User: What surface of the putative cysteine protease YraA does this minibinder cover?

Target sequence: MSKKILIIAGDAVEALEIYYPYFRVLEEGFGAVIASPNKKVLRTVVHDFEGWETYTEKPGYQLESHISFVDVVPTQYDGLIIPGGRAPEYIRLDENIPRIVGHFLEAGKPVGVICHAALVLSALNDKKYFQGRTMTAYTACSLDVESLGATYTKETLHVDNNIVSGHAWPDLPGFMREFLKLVRK

Starting binder: GEETFTQTYKGKEYTVKIVKNDDGTYTFTITNDDFDYTLTVPSGFAYPYIEKFKDPEMFKSYMKYNFDR

Expert: Its two helices cover a hydrophobic patch formed by target Phe49, Trp169 and Pro170, the neighbouring His167 and Asp171, and the stretch from Lys154 to Leu157. Its tail lies beside target Arg177. All structures here are modelled, and the binding effects are predicted from them, not measured.

User: The first step combines K52H and Y65I. Binder Lys52 touches target Thr156 and Pro170, hydrogen-bonds to His167 and forms a salt bridge with Asp171. Binder Tyr65 touches target Leu157, with a backbone hydrogen bond to Arg177. Is the variant a stronger binder?

Expert: No, it is predicted to bind about as well, so the starting design remains the incumbent, the best so far. The pose shifts, and His52 touches only target Glu155, while Ile65 keeps the tyrosine's contacts.

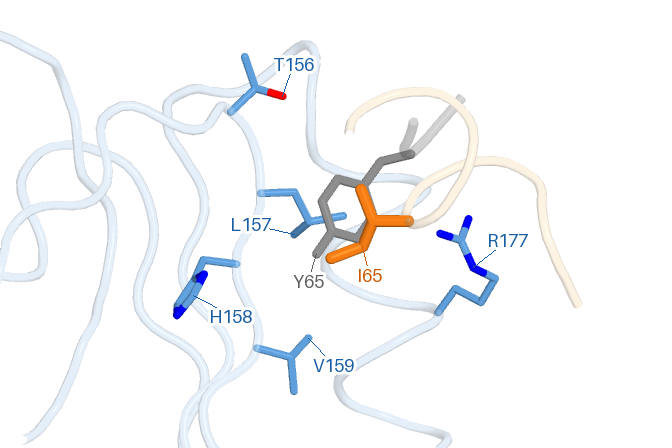
Y65I, with the old side chain gray, the new one orange, and target residues including Leu157 and Arg177 blue. Throughout, dashed lines are the polar contacts of just the one model drawn; the text follows the consensus of the predictions, so the two can differ.

User: How does K52Y, replacing that same salt-bridging lysine, affect the bound state?

Expert: It is predicted to be stabilised, and K52Y is carried forward. Tyr52 lies against target Thr156, His167, Pro170 and Asp171, hydrogen-bonding to His167 and Asp171. A ring with a polar tip apparently more than repays the lost salt bridge.

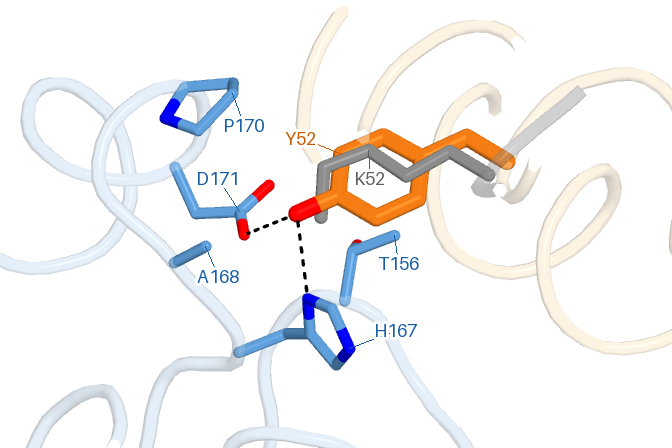
K52Y beside target Thr156, His167, Pro170 and Asp171.

User: Y52F removes the hydroxyl from that hydrogen-bonding tyrosine. Does it bind more tightly than the incumbent?

Expert: No, predicted binding is far weaker, and Tyr52 stays. The variant cannot be placed reliably on the target, so blaming the missing hydrogen bonds is only an inference.

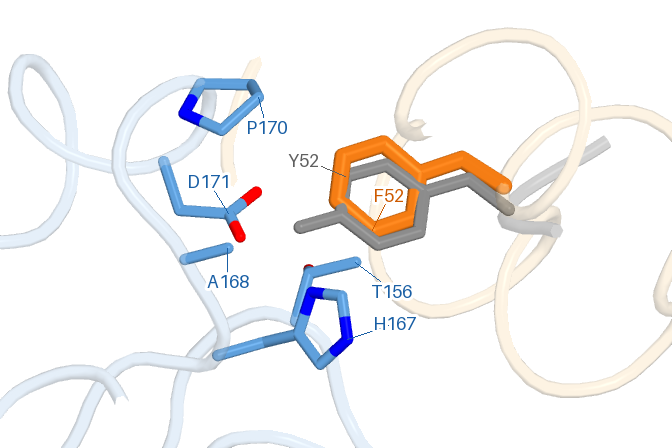
Y52F with target His167, Pro170 and Asp171.

User: Binder Pro48 rests on target Trp169 and Pro170. Is the P48H variant a stronger binder?

Expert: Yes, it is predicted to be stronger and becomes the incumbent. His48 keeps both contacts and also reaches target Phe49, Tyr138 and Ala168. The larger, flat ring probably fills an aromatic-lined space that proline leaves open.

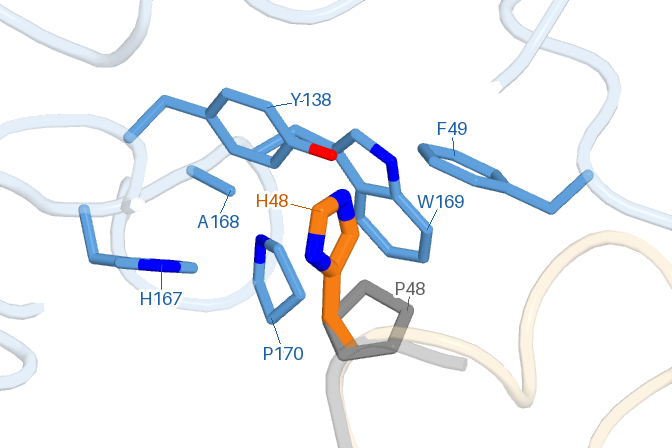
P48H among target Phe49, Tyr138, Trp169 and Pro170.

User: What does Y65N, replacing the tyrosine that meets target Leu157 and Arg177, do to the bound state?

Expert: Its computed stability is about the same, so Tyr65 remains. Asn65 still touches target Leu157 and trades the backbone bond to Arg177 for a hydrogen bond to Thr156. Binder Glu51 takes over from Tyr52 in bonding to target His167, and binder Glu57 meets target Lys154. These exchanges may cancel out.

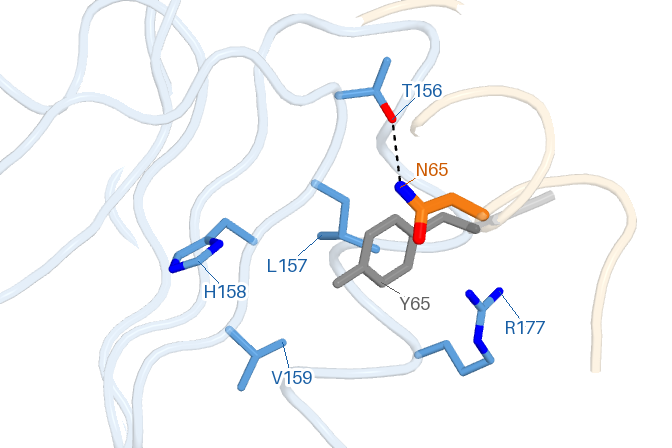
Y65N near target Thr156, Leu157 and Arg177.

User: H48Y enlarges the ring sitting among target Phe49, Tyr138 and Trp169. Is binding tighter than the incumbent's?

Expert: No, predicted binding is essentially unchanged, and His48 stays. Tyr48 adds contact with target His167 and a hydrogen bond to target His47, but histidine may already supply most of what this site rewards.

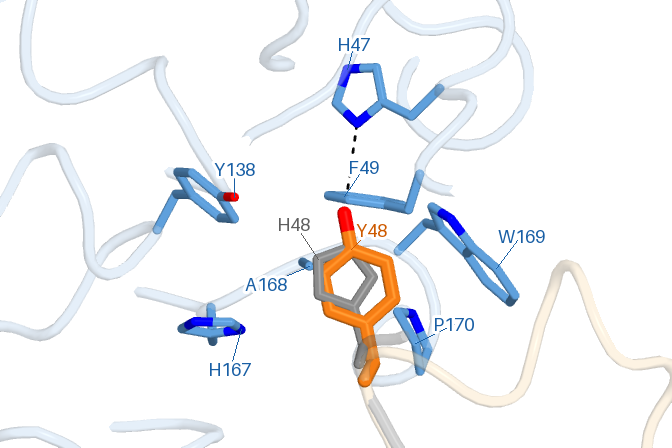
H48Y with target His47, Phe49, Tyr138 and His167.

User: With His48 now present, Y52F again alters the tyrosine bonded to target His167 and Asp171. Is this a stronger binder?

Expert: No, it is predicted to be far weaker and is dropped. Phe52 touches the same target residues as tyrosine but makes neither hydrogen bond. That points to the hydroxyl: covering these polar groups without offering them a partner is probably costly.

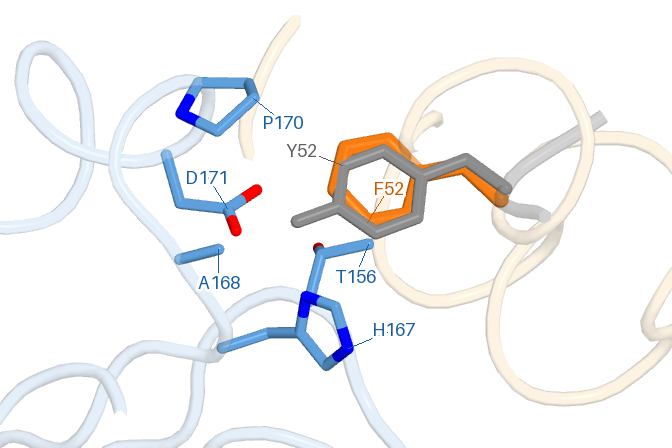
Y52F against target Thr156, His167 and Asp171.

User: How would you characterise the impact of H48F, where histidine touches target Phe49, Tyr138 and Ala168 through Pro170?

Expert: The modelled bound state is about equally stable, so the incumbent stands. Phe48 retains those contacts and adds target His167, while binder Asp55 gains contact with target Lys154. The ring seems to matter more than its nitrogens.

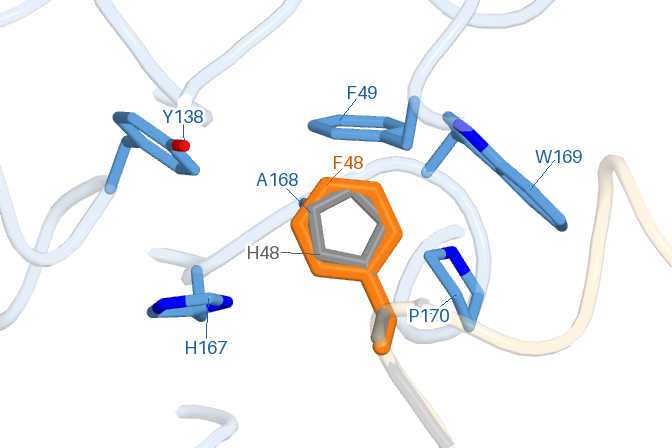
H48F among target Phe49, Tyr138, His167 and Trp169.

User: Binder Phe45 touches target Trp169, and binder Tyr47 touches target Phe49. Do F45W and Y47Q together make a stronger binder?

Expert: Yes, stronger by prediction, and both are kept. Trp45 and Gln47 have the same partners as before. Binder Gly44 gains a backbone-to-backbone hydrogen bond with target Phe49, binder Ser61 bonds to the backbone of target Leu157, and binder Asp55 meets target Lys154. A broader ring and a slimmer neighbour may seat the helix better, but neither mutation can be credited alone.

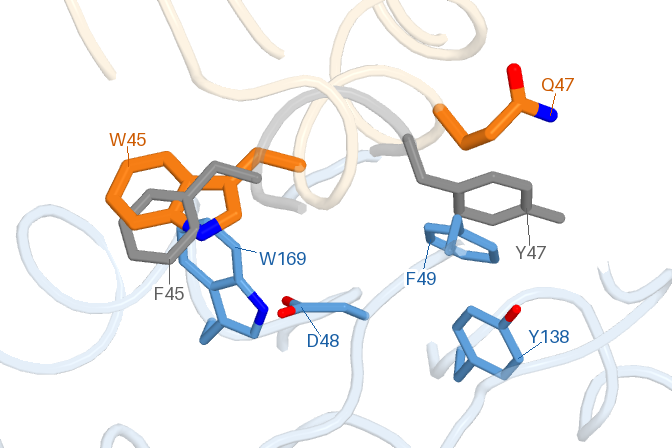
F45W and Y47Q beside target Phe49 and Trp169.

User: In this incumbent, His48 touches target Phe49, Tyr55, Tyr138, Trp169 and Pro170, and hydrogen-bonds to Tyr55. How does H48F affect the bound state here?

Expert: Predicted stability is effectively unaltered, so His48 remains. Phe48 exchanges target Tyr55 for His167 and Ala168, and binder Ser61 loses its bond to target Leu157. Neither lost hydrogen bond appears essential.

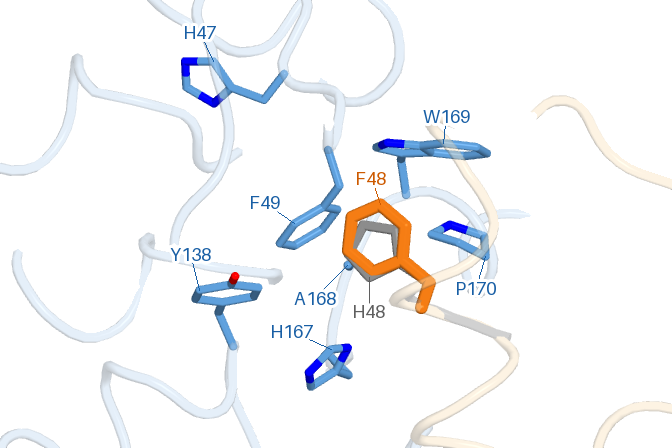
H48F with target Phe49, His167, Ala168 and Trp169.

User: Binder Arg69 now has no consistent contact with the target. Does R69Y bind more tightly than the incumbent?

Expert: Yes, it is predicted to bind more tightly and is adopted. Tyr69 lies against target Arg177. The mutation removes a positive charge that sits near Arg177 in the starting model and offers an aromatic face instead; either could help.

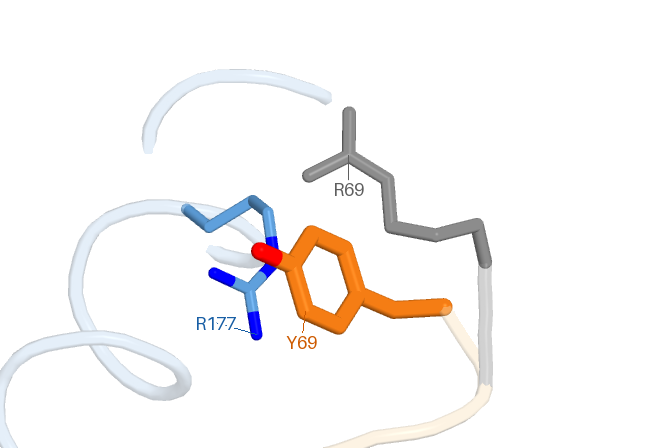
R69Y beside target Arg177.

User: The next step pairs H48E with Y65R. His48 touches target Phe49, Tyr138, Trp169 and Pro170, while Tyr65 meets target Leu157, Arg177 and Glu178. Is the variant stronger?

Expert: No, it is expected to bind far more weakly and is discarded. No dependable binding arrangement emerges. Glu48 might bury a charge among hydrophobic rings, and Arg65 might repel target Arg177, but their effects cannot be separated.

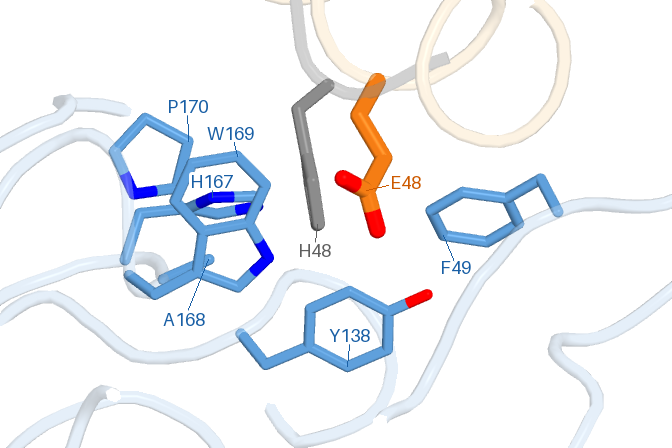
H48E laid onto the earlier design's pose, near target Phe49, Tyr138 and Trp169.

User: What is the impact of Y65T, which removes the ring lying on target Leu157 and Glu178?

Expert: The bound state is computed to be about as stable, and Tyr65 stays. Thr65 loses target Glu178, keeps Leu157 and the backbone bond to Arg177, and hydrogen-bonds to Thr156. A ring seems dispensable here.

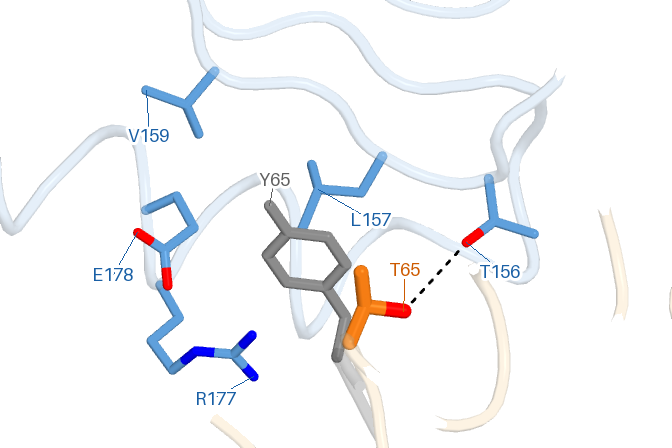
Y65T near target Thr156, Leu157, Arg177 and Glu178.

User: Binder Tyr49 touches target Pro170. Does Y49W tighten binding?

Expert: No, predicted binding is much the same, so it is not kept. Trp49 reaches target Trp169 as well as Pro170, but binder His48 loses target Tyr138, possibly offsetting the gain.

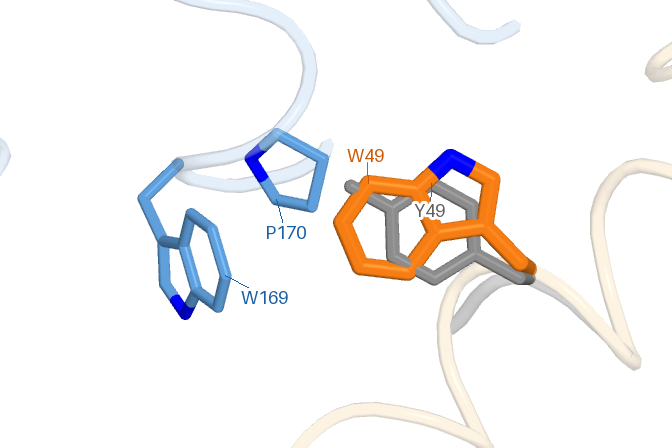
Y49W beside target Trp169 and Pro170.

User: With Tyr69 in place, His48 still touches target Phe49, Tyr138, Trp169 and Pro170. Is H48F stronger in this setting?

Expert: No, it is predicted to bind about as well, and the incumbent holds. Phe48 gives up target Tyr138 for His167 and Ala168, again suggesting that either ring serves.

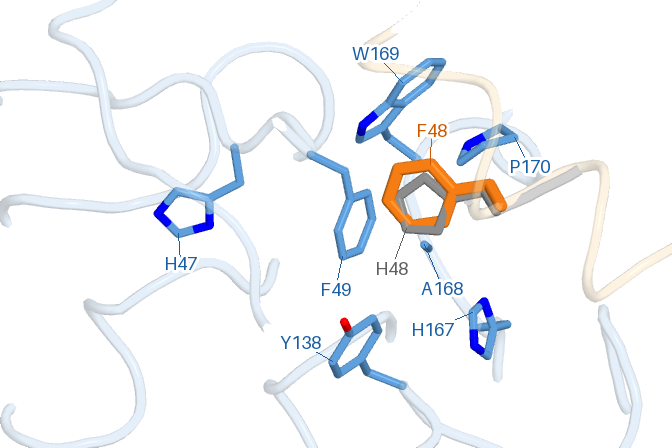
H48F among target Tyr138, His167, Ala168 and Trp169.

User: Binder Gln47 rests against target Phe49. How does Q47V affect the bound state?

Expert: Its predicted stability is essentially unchanged, so Gln47 stays. Val47 also touches target Phe49, which suggests that this contact needs no amide.

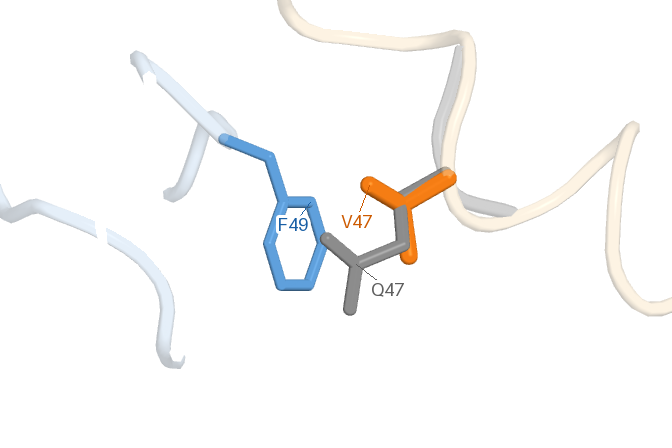
Q47V beside target Phe49.

User: Y69D replaces the tyrosine lying against target Arg177. Does it bind more tightly than the incumbent?

Expert: No, predicted binding is weaker, and Tyr69 stays. Despite its opposite charge, Asp69 forms no lasting contact with Arg177 or any other target residue. Tyrosine's advantage therefore probably comes from its reach and ring surface, beyond simply removing a positive charge.

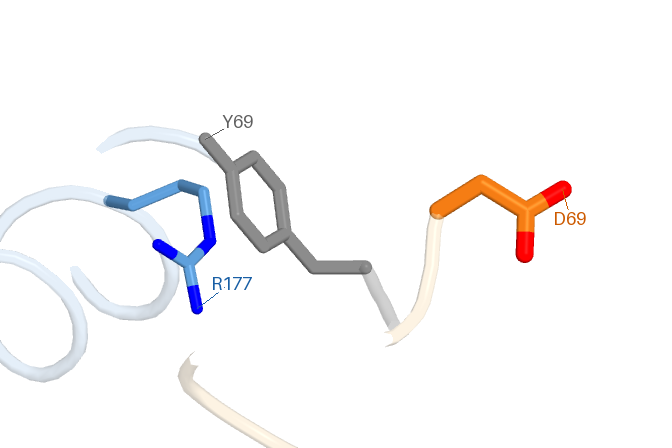
Y69D beside target Arg177.

User: Which design is best overall?

Expert: The one carrying F45W, Y47Q, P48H, K52Y and R69Y. It is predicted to bind far better than the start, with a confidently modelled interface.

Final binder: GEETFTQTYKGKEYTVKIVKNDDGTYTFTITNDDFDYTLTVPSGWAQHYIEYFKDPEMFKSYMKYNFDY

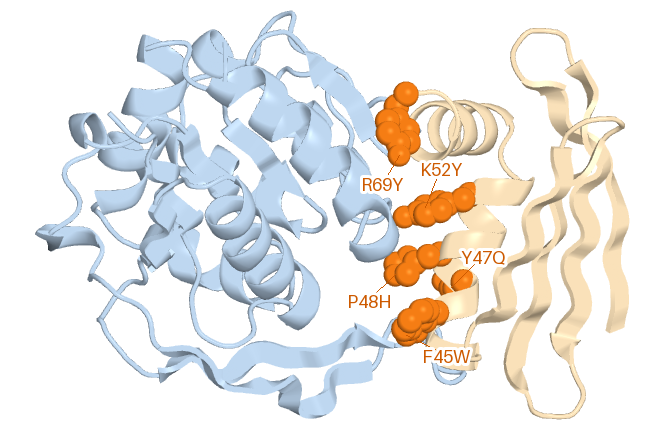
The final complex, with the target pale blue, the binder pale orange and side chains that differ from the start as orange spheres.

User: What does this target want from a binder?

Expert: The predictions most clearly favor tyrosine at binder position 52, hydrogen-bonding to target Asp171 and His167. At 48 they favor an aromatic ring against target Phe49, Trp169 and Pro170, with histidine, phenylalanine and tyrosine doing about equally well. At 69 they favor tyrosine against target Arg177. Binder Trp45 and Gln47, on target Trp169 and Phe49, are favored as a pair, though valine also serves at 47.

Binder position 49 accepts tyrosine or tryptophan, and 65 accepts smaller neutral residues that still touch target Leu157. Binder Glu51, Asp55 and Ser61 add polar contacts to target Thr139, Lys154 and Thr156, respectively, although no mutation tests their value.

The predictions argue against phenylalanine at 52, proline at 48, arginine or aspartate at 69, and glutamate at 48 combined with arginine at 65.